# Shaping a minibinder for a YraN family protein

The starting design is a helical minibinder of 67 residues, modelled against a helix and a neighbouring strand and loop of a YraN family protein from Rhodanobacteraceae. All structures and effects here come from a computer model's assessment of the interface, not from measurement.

Target sequence: MRAAGALFEQRACAELQRAGLKLLDRNYTTRYGEIDLVMLDRDTVAFVEVRHRLTNSHGHAATTVTASKQRKLVQTAELWLATHPYYGNHPCRFDVVSYDGPVDRAEMAWWKQAFDAM

Starting binder: MEEKKPSKLLAKYLKREYGEKVKKIKSEEEIKKLAKEIVKKDFAGKEKYYEIVVSGIRYAVKEFRKQ

Computed backbone of the complex, before any changes:
């Protein structure tokens, strides 16, 4: 685990909470993969991937989640829902929070429903 | 005494991934042993998932016995 990754996960959590979302879980890990943040946005469970890139890239490339990563995220999210039955009937989505640039001045973007799942 | 209800998602997962072991279970002790294995293997060993996995296995055992 990289120290900069944990920093951006903490920043993302704070920004999402300021936007009104509630933290449900963090660094949720299964044999299929890991989800950085699980947040509640009204009645919707948002599974959040946090990314950081040092070099110039346009937001489109920064928000692309590969098919392989998408499958891992979906499998991991399904286990989260399976073990948190209160949320089993809630709608859910997958978000990306990206940070572009050096750690001290990285630009944040929040991409709601970065990919369609299920 | 009330048990935590397993989700349908958990029961489906347990039948798919552990159905052969679940079909062979004949005691509560075997349920608890399998639950420990699943928590270790599938949920990073986090003890907070033990009770819901035990409940899910009990449910899956009952469903197999009805068939």
């Amino acid at each position: 685990m990289r120290a900069a990754g944990a920093l951006f996960e903490q920043r993302a959590c704070a920004e999402l909470q300021r936007a009104g979302l509630k933290l449900l879980d963090r660094n949720y890990t299964t044999r299929y993969g890991e989800i950085d943040l699980v947040m509640l946005d009204r009645d919707t469970v948002a599974f959040v991937e946090v990314r950081h890139r040092l070099t110039n890239s346009h937001g489109h490339a920064a928000t692309t989640v590969t098919a392989s990563k998408q499958r891992k995220l979906v499998q991991t999210a399904e286990l989260w829902l399976a073990t948190h039955p209160y949320y089993g009937n809630h709608p859910c989505r997958f978000d990306v929070v990206s940070y572009d640039g050096p750690v001290d001045r990285a630009e944040m973007a929040w991409w709601k429903q970065a990919f369609d799942a299920m | 005494m009330e048990e935590k209800k397993p989700s349908k998602l958990l029961a489906k997962y347990l039948k798919r991934e552990y159905g052969e072991k679940v079909k062979k279970i004949k005691s509560e002790e075997e349920i608890k042993k399998l639950a420990k294995e699943i928590v270790k293997k599938d949920f990073a060993g986090k003890e907070k998932y033990y009770e819901i996995v035990v409940s899910g296995i009990r449910y899956a055992v009952k469903e197999f016995r009805k068939q």

The binder's Ser7, Leu9, Leu10, Phe43 and Ile52 cover the target helix from Leu79 to Pro85. Binder Tyr13 and Tyr49 reach target Tyr32 and Tyr28, respectively, while binder Glu17 and Asp42 pair with target Arg31. Each variant is made from, and compared with, the best design so far, called the reference.

## The first helix and the target's arginine loop

Binder Glu17 forms a salt bridge with target Arg31. Would Glu17Asp change how strongly the target is held? Yes, predicted binding is weaker. Asp17 hydrogen-bonds to target Tyr32 instead, suggesting that the shorter acid fits this polar patch less well.

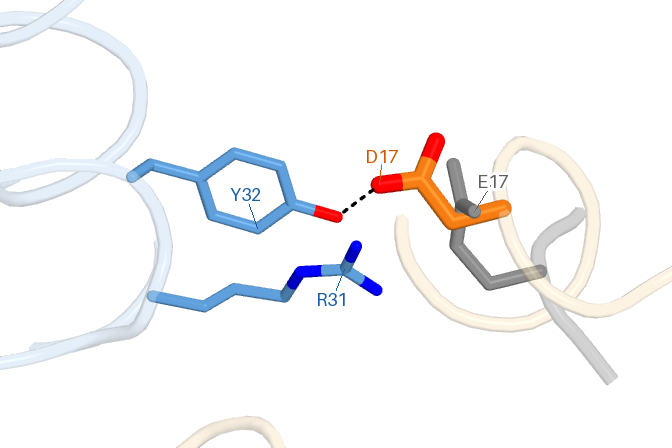
Glu17Asp beside target Arg31 and Tyr32, with the old side chain gray, the new one orange and target residues blue. Only one of the repeated predictions is pictured each time, with dashes for its possible hydrogen bonds; the text counts only contacts that most of the models share.

Binder Lys5 has no lasting contact, whereas Asp42 holds target Arg31 through a salt bridge, close contact and a backbone hydrogen bond. Does Lys5Pro/Asp42Phe leave the target bound more firmly? No, far less firmly in the prediction, with no reliable placement of the binder. Losing the charge pair is a plausible cause, though proline may contribute.

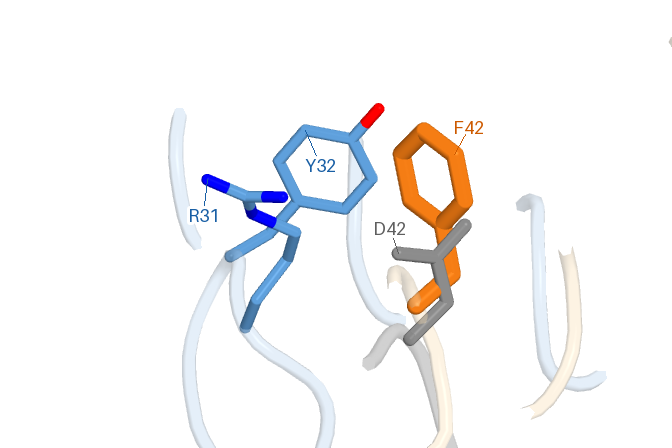
Asp42Phe with target Arg31 and Tyr32.

Binder Leu9 rests against target Leu81 and Ala82. Does Leu9Ala compromise recognition? Yes, predicted recognition suffers, and the binding geometry becomes uncertain. A methyl group probably covers too little of this nonpolar surface.

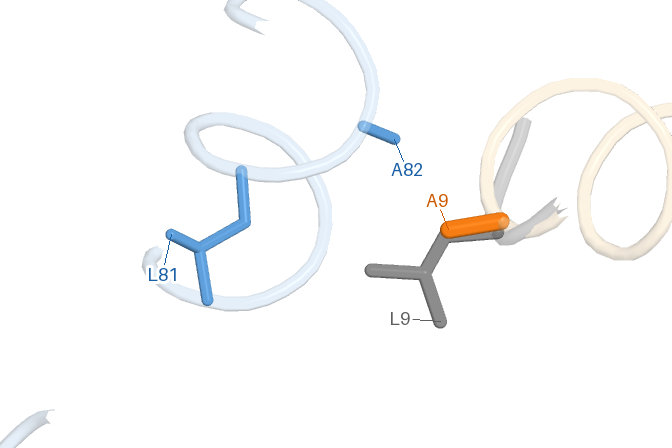
Leu9Ala with target Leu81 and Ala82.

Binder Phe43 lies against target Leu79 and Thr83, and Glu17 pairs with Arg31. What would you anticipate from Glu17Phe/Phe43Tyr? A steep decline in predicted binding, without a dependable arrangement of the chains. The missing acid or the added hydroxyl near a nonpolar surface could be responsible.

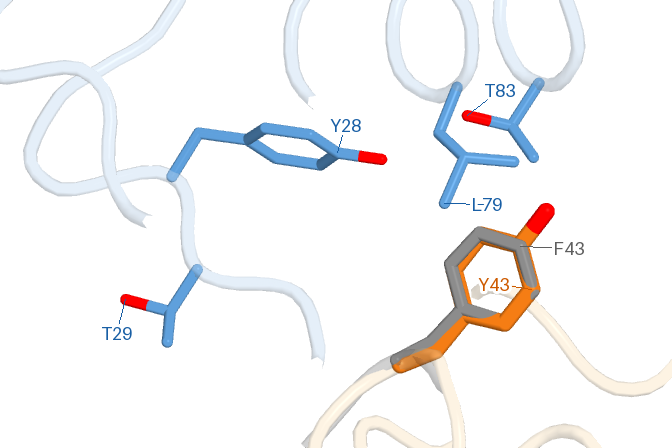
Phe43Tyr laid onto the reference's pose, with target Tyr28, Thr29, Leu79 and Thr83.

Take binder Leu9, on target Leu81 and Ala82, together with Glu17, at Arg31. Is Leu9Ile/Glu17Asp a good idea or a bad one? Predicted binding drops. Ile9 keeps leucine's contacts and adds target Glu78. Asp17 reaches both Arg31 and Tyr32 this time, but binder Tyr13 loses its hydrogen bond to Tyr32. Aspartate may therefore disturb the local network even when the salt bridge survives.

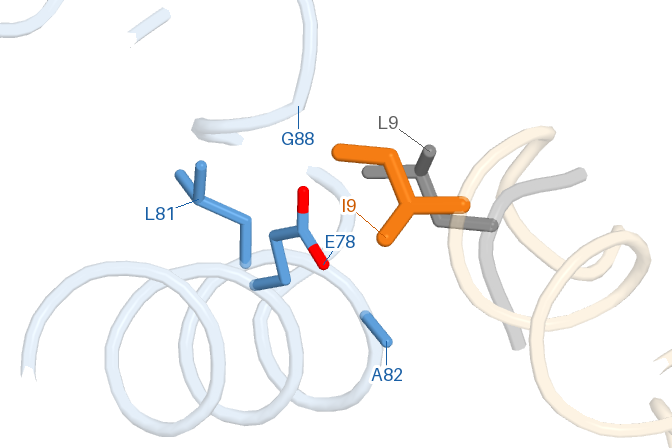
Leu9Ile with target Glu78, Leu81, Ala82 and Gly88.

## Along the target helix

Binder Leu10 touches target Ala82, while Tyr13 leans on Leu79 and Tyr32 and hydrogen-bonds to the latter. Would Leu10Ile/Tyr13Asn bind any differently? Yes, much more weakly by prediction, and the model cannot settle on a position. Asparagine lacks the ring's reach and area, a likely cost, though isoleucine's branching may also matter.

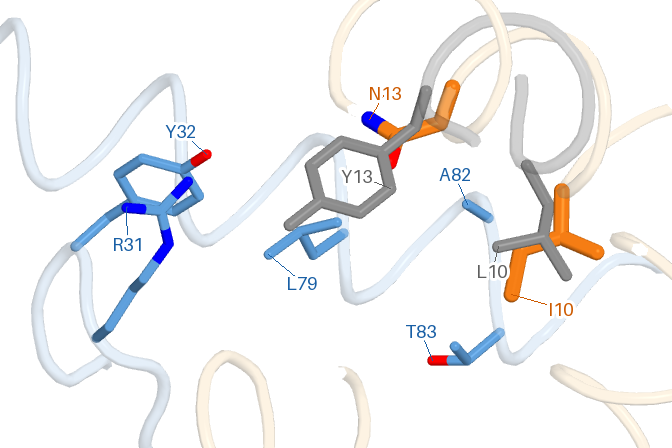
Leu10Ile/Tyr13Asn with target Arg31, Tyr32, Leu79, Ala82 and Thr83.

Binder Leu9 and Leu10 both meet target Ala82, with Leu9 also on Leu81. Does Leu9Ala/Leu10Ala tighten the hold? No, the modelled hold is far looser and the docking uncertain. The loss exceeds that of Leu9Ala alone, suggesting that Leu10's bulk helps as well.

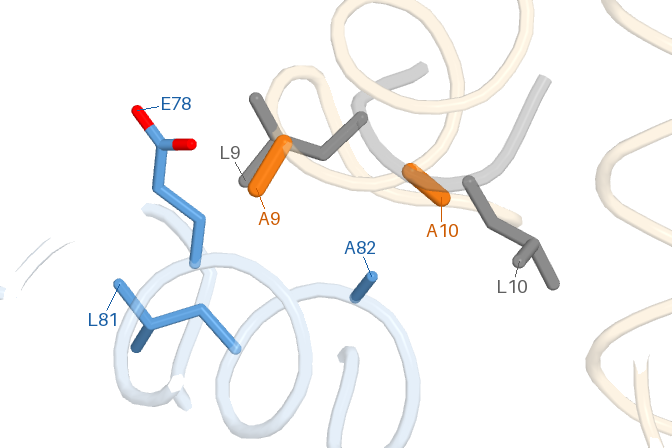
Leu9Ala/Leu10Ala with target Glu78, Leu81 and Ala82.

Return to Glu17, the partner of target Arg31 in the binder's first helix. Does Glu17Pro harm recognition? Yes, severely in the prediction, and no trustworthy complex emerges. Proline removes the charge and cannot donate a helical hydrogen bond, so it probably distorts the helix too.

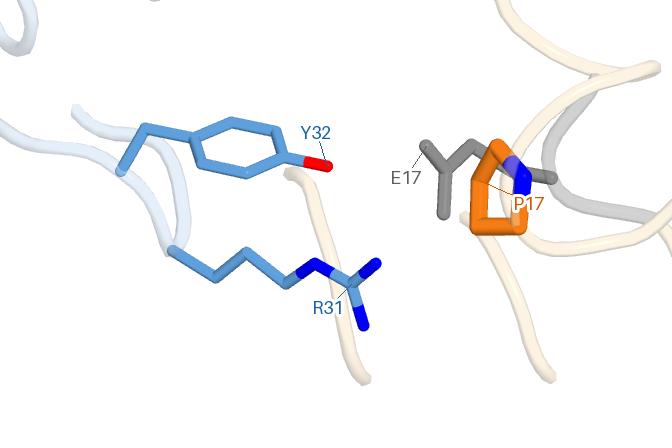
Glu17Pro with target Arg31 and Tyr32.

Binder Tyr13 and Phe43 share target Leu79, and also touch Tyr32 and Thr83, respectively. What would you expect of Tyr13Asn/Phe43Thr? Computed binding falls sharply, and the binder's position is unresolved. Trading both rings for small polar groups likely leaves Leu79 poorly covered.

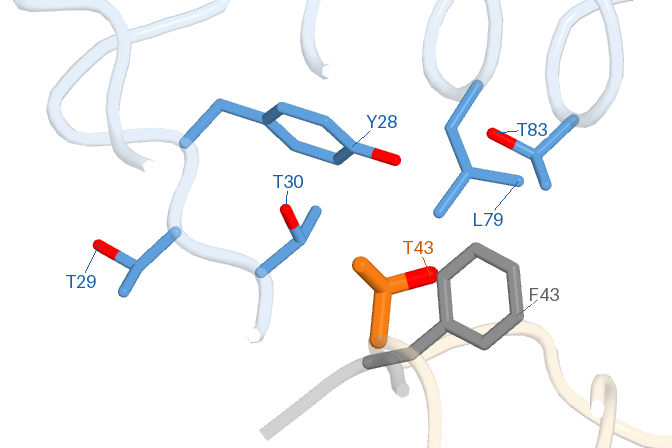
Phe43Thr with target Tyr28, Thr29, Thr30, Leu79 and Thr83.

Consider again binder Leu9, against target Leu81 and Ala82. Does Leu9Arg help or hurt? It helps: predicted affinity rises, and this variant becomes the reference. Arg9 preserves those contacts, forms a salt bridge with target Glu78 and hydrogen-bonds to the backbone of Gly88. Its long hydrocarbon stem apparently does leucine's job while its charged tip finds polar partners.

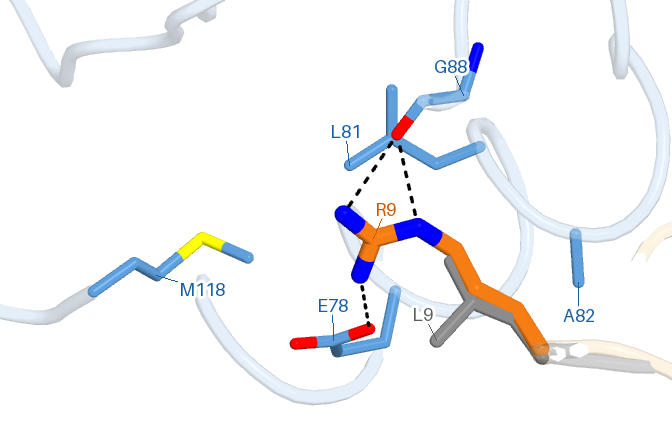
Leu9Arg with target Glu78, Leu81, Ala82, Gly88 and Met118.

## The binder's loop and the target strand

Binder Glu17 pairs with target Arg31, and Phe43 covers Leu79 and Thr83. Would Glu17Met/Phe43His alter binding? Yes, it is predicted to weaken. Met17 only grazes Arg31 and Tyr32, and His43 keeps Leu79 but loses Thr83. Both the lost charge and the smaller, more polar ring may count.

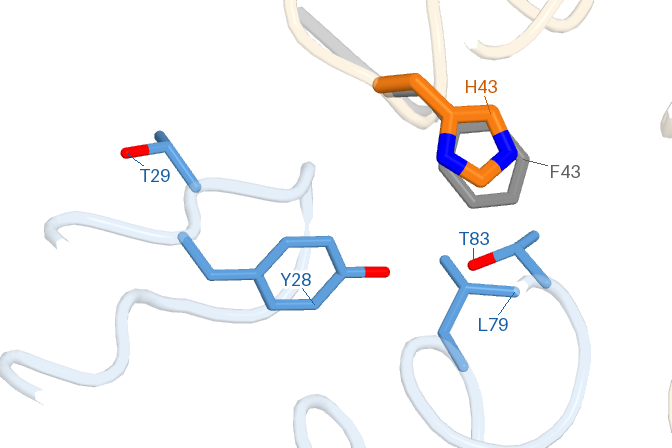
Phe43His with target Tyr28, Thr29, Leu79 and Thr83.

Binder Lys46 has no regular partner, while Tyr49 touches target Tyr28 and Thr83. Does Lys46Arg/Tyr49Asp give a firmer grip? Yes, the modelled grip is firmer, and both replacements join Arg9 in the reference. Arg46 lies against Tyr28 and forms a salt bridge with target Asp25, while Asp49 retains only Thr83.

The gain comes although the Tyr13 hydrogen bond and Glu17 salt bridge drop out of this model, as does an unfavorable approach of binder Lys41 to target Arg31. Arginine may take over the space beside Tyr28, but neither replacement is tested alone.

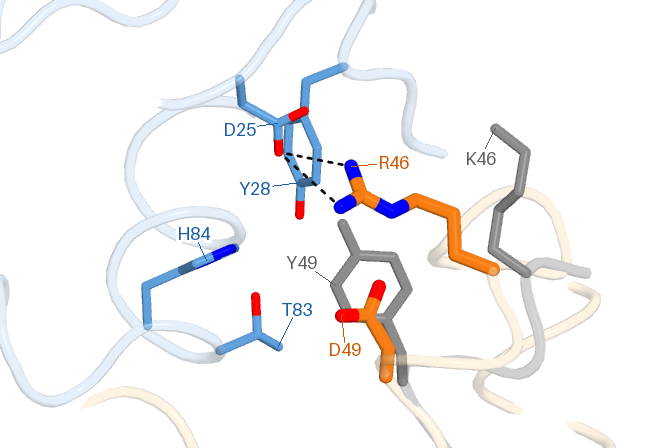
Lys46Arg/Tyr49Asp with target Asp25, Tyr28, Thr83 and His84.

Binder Leu10 meets target Ala82, and Ala44 sits against Thr29. Does Leu10Val/Ala44Val impair recognition? Yes, predicted recognition is badly impaired, with no convincing docked arrangement. Valine may be too short at position 10, too bulky at 44, or both.

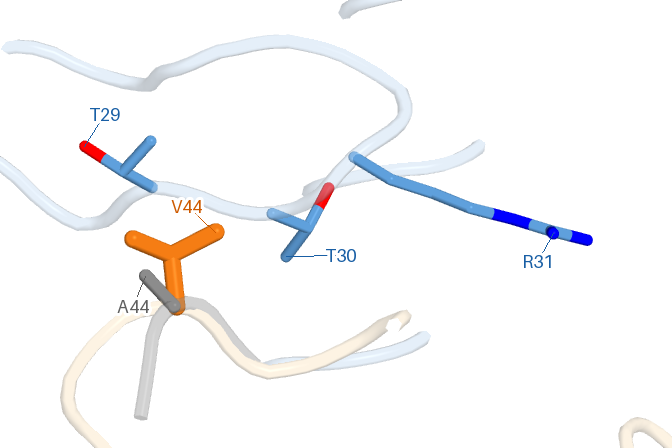
Ala44Val with target Thr29, Thr30 and Arg31.

Binder Tyr13 rests on target Tyr32 and Leu79, while Tyr18 just brushes Arg31. What outcome would you anticipate for Tyr13Ile/Tyr18Asn? A large predicted decline, leaving the binder's orientation in doubt. Isoleucine may be unable to span both of Tyr13's partners, although losing Tyr18 could also unsettle the binder.

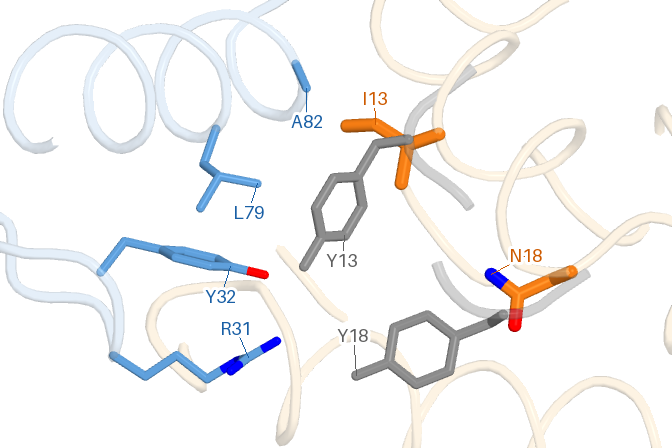
Tyr13Ile/Tyr18Asn with target Arg31, Tyr32, Leu79 and Ala82.

Binder Asp42 holds target Arg31 through side chain and backbone, and Arg46 engages Asp25 and Tyr28. Is Asp42Glu/Arg46Leu a gain or a loss? A heavy loss in predicted binding, and the model finds no secure placement. Glutamate keeps the charge but may misplace it, while leucine cannot make arginine's polar contacts.

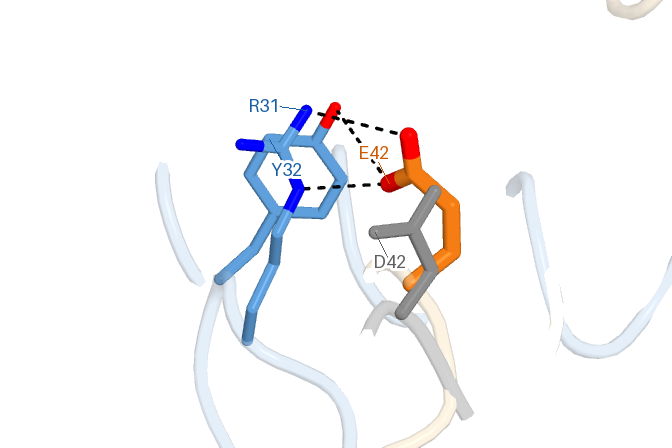
Asp42Glu with target Arg31 and Tyr32.

## The margins and the centre of the interface

Neither Lys4 nor Ile38 of the binder keeps in contact with the target. Would Lys4Ala/Ile38Val make any difference? Yes, predicted binding is stronger, and both replacements enter the reference. The new residues also stay clear of the target, but binder Arg46 exchanges its Asp25 salt bridge for hydrogen bonds to target Tyr28 and the backbone of Thr29. A subtle shift in the binder is possible, though the contacts do not establish a cause.

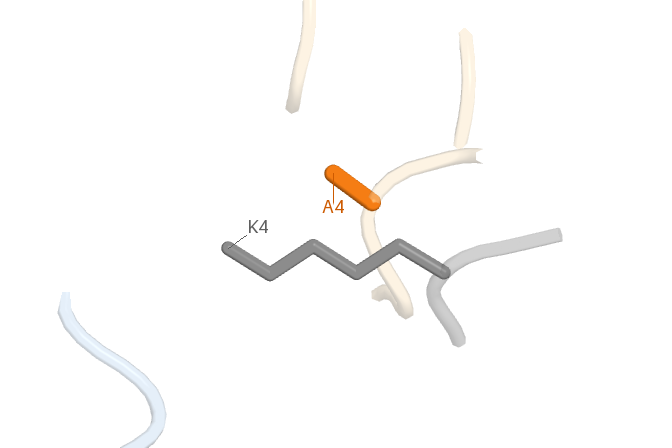
Lys4Ala, with no target residue near enough to be drawn.

In this reference, binder Tyr13 again hydrogen-bonds to target Tyr32 and touches Leu79, while Asp42 still holds Arg31. Does Tyr13Leu/Asp42Tyr secure the target more firmly? No, computed binding is far weaker, and the complex is poorly defined. The variant removes both a well-placed aromatic ring and a charge pair, and either loss might suffice.

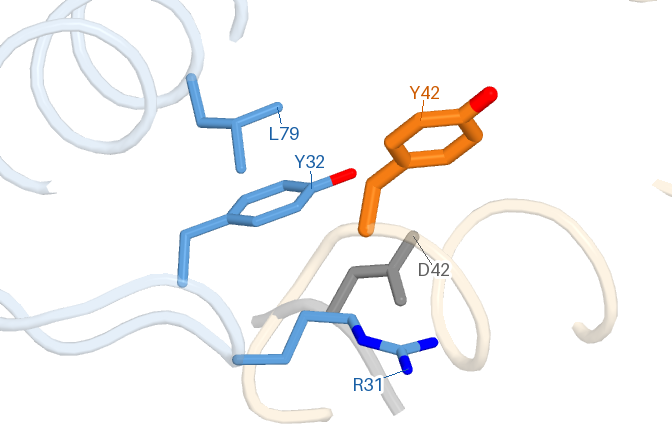
Asp42Tyr with target Arg31, Tyr32 and Leu79.

Binder Lys41 skims target Arg31, and Ala44 nestles against Thr29. Does Lys41Glu/Ala44Gly compromise recognition? Yes, the model predicts poorer recognition. Glu41 gains no salt bridge, Gly44 makes only glancing contact with target Thr29 and Thr30, and binder Arg46 returns to Asp25, giving up its hydrogen bonds to Tyr28 and Thr29. Glycine may loosen the loop, though its effect is not isolated.

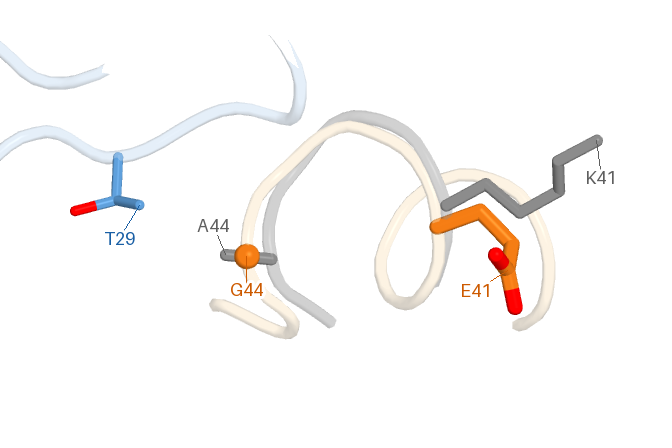
Lys41Glu/Ala44Gly with target Thr29.

Binder Phe43 covers target Leu79 and Thr83, and Ile52 covers Thr83 and Pro85. What would you expect from Phe43Met/Ile52Met? A decline in predicted binding. Both methionines keep the same partners, and binder Asp49 regains contact with Thr83, so the contacts do not explain it. Flexible side chains may simply fit less snugly.

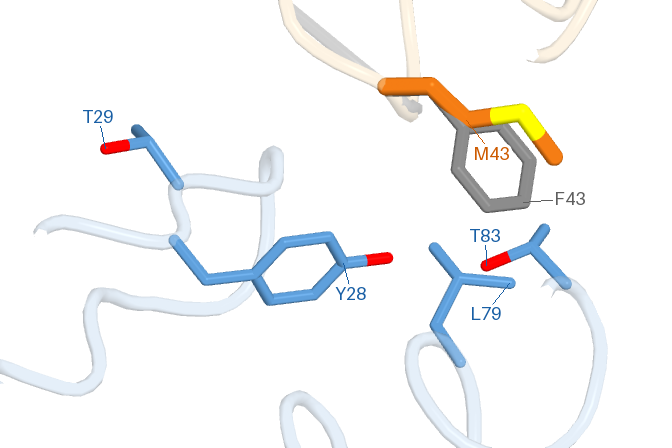
Phe43Met with target Tyr28, Thr29, Leu79 and Thr83.

## The complex as a whole

The best design carries Lys4Ala/Leu9Arg/Ile38Val/Lys46Arg/Tyr49Asp. It is predicted to bind far better than the start, and its interface is modelled with confidence.

Final binder: MEEAKPSKRLAKYLKREYGEKVKKIKSEEEIKKLAKEVVKKDFAGREKDYEIVVSGIRYAVKEFRKQ

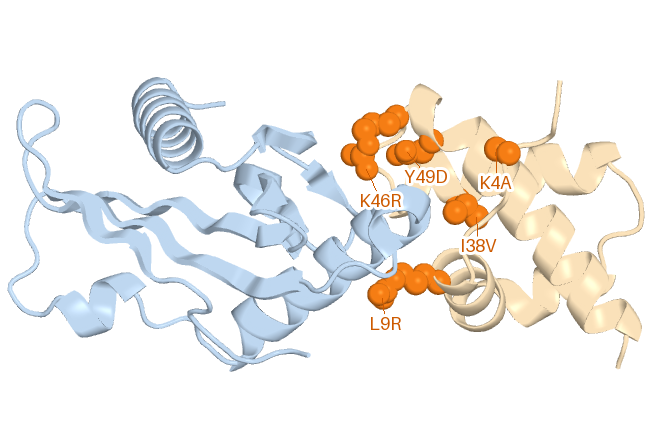
The final complex, with the target pale blue, the binder pale orange and side chains that differ from the start as orange spheres.

## What the target wants

Along the target helix, the predictions favor close nonpolar coverage: binder Leu10 on Ala82, Phe43 on Leu79 and Thr83, and Ile52 on Thr83 and Pro85, with Ser7 hydrogen-bonded to the Ala82 backbone. Position 9 favors a long side chain with a polar tip. Arg9 covers target Leu81 and Ala82 and reaches the Gly88 backbone, although its salt bridge to Glu78 is absent from the final model.

At the target loop, they favor binder Tyr13 spanning Tyr32 and Leu79, with Glu17 and Asp42 paired to Arg31. Along the strand, they favor a small Ala44 against target Thr29 and Arg46, introduced alongside Asp49, hydrogen-bonded to Tyr28 and the Thr29 backbone.

The predictions argue against shrinking the leucines to alanine, putting proline in the first helix, or shortening Glu17. They also disfavor replacing Tyr13, Asp42 or Phe43, though that evidence comes entirely from paired replacements. Keeping the same charge or nonpolar character does not guarantee the same modelled fit.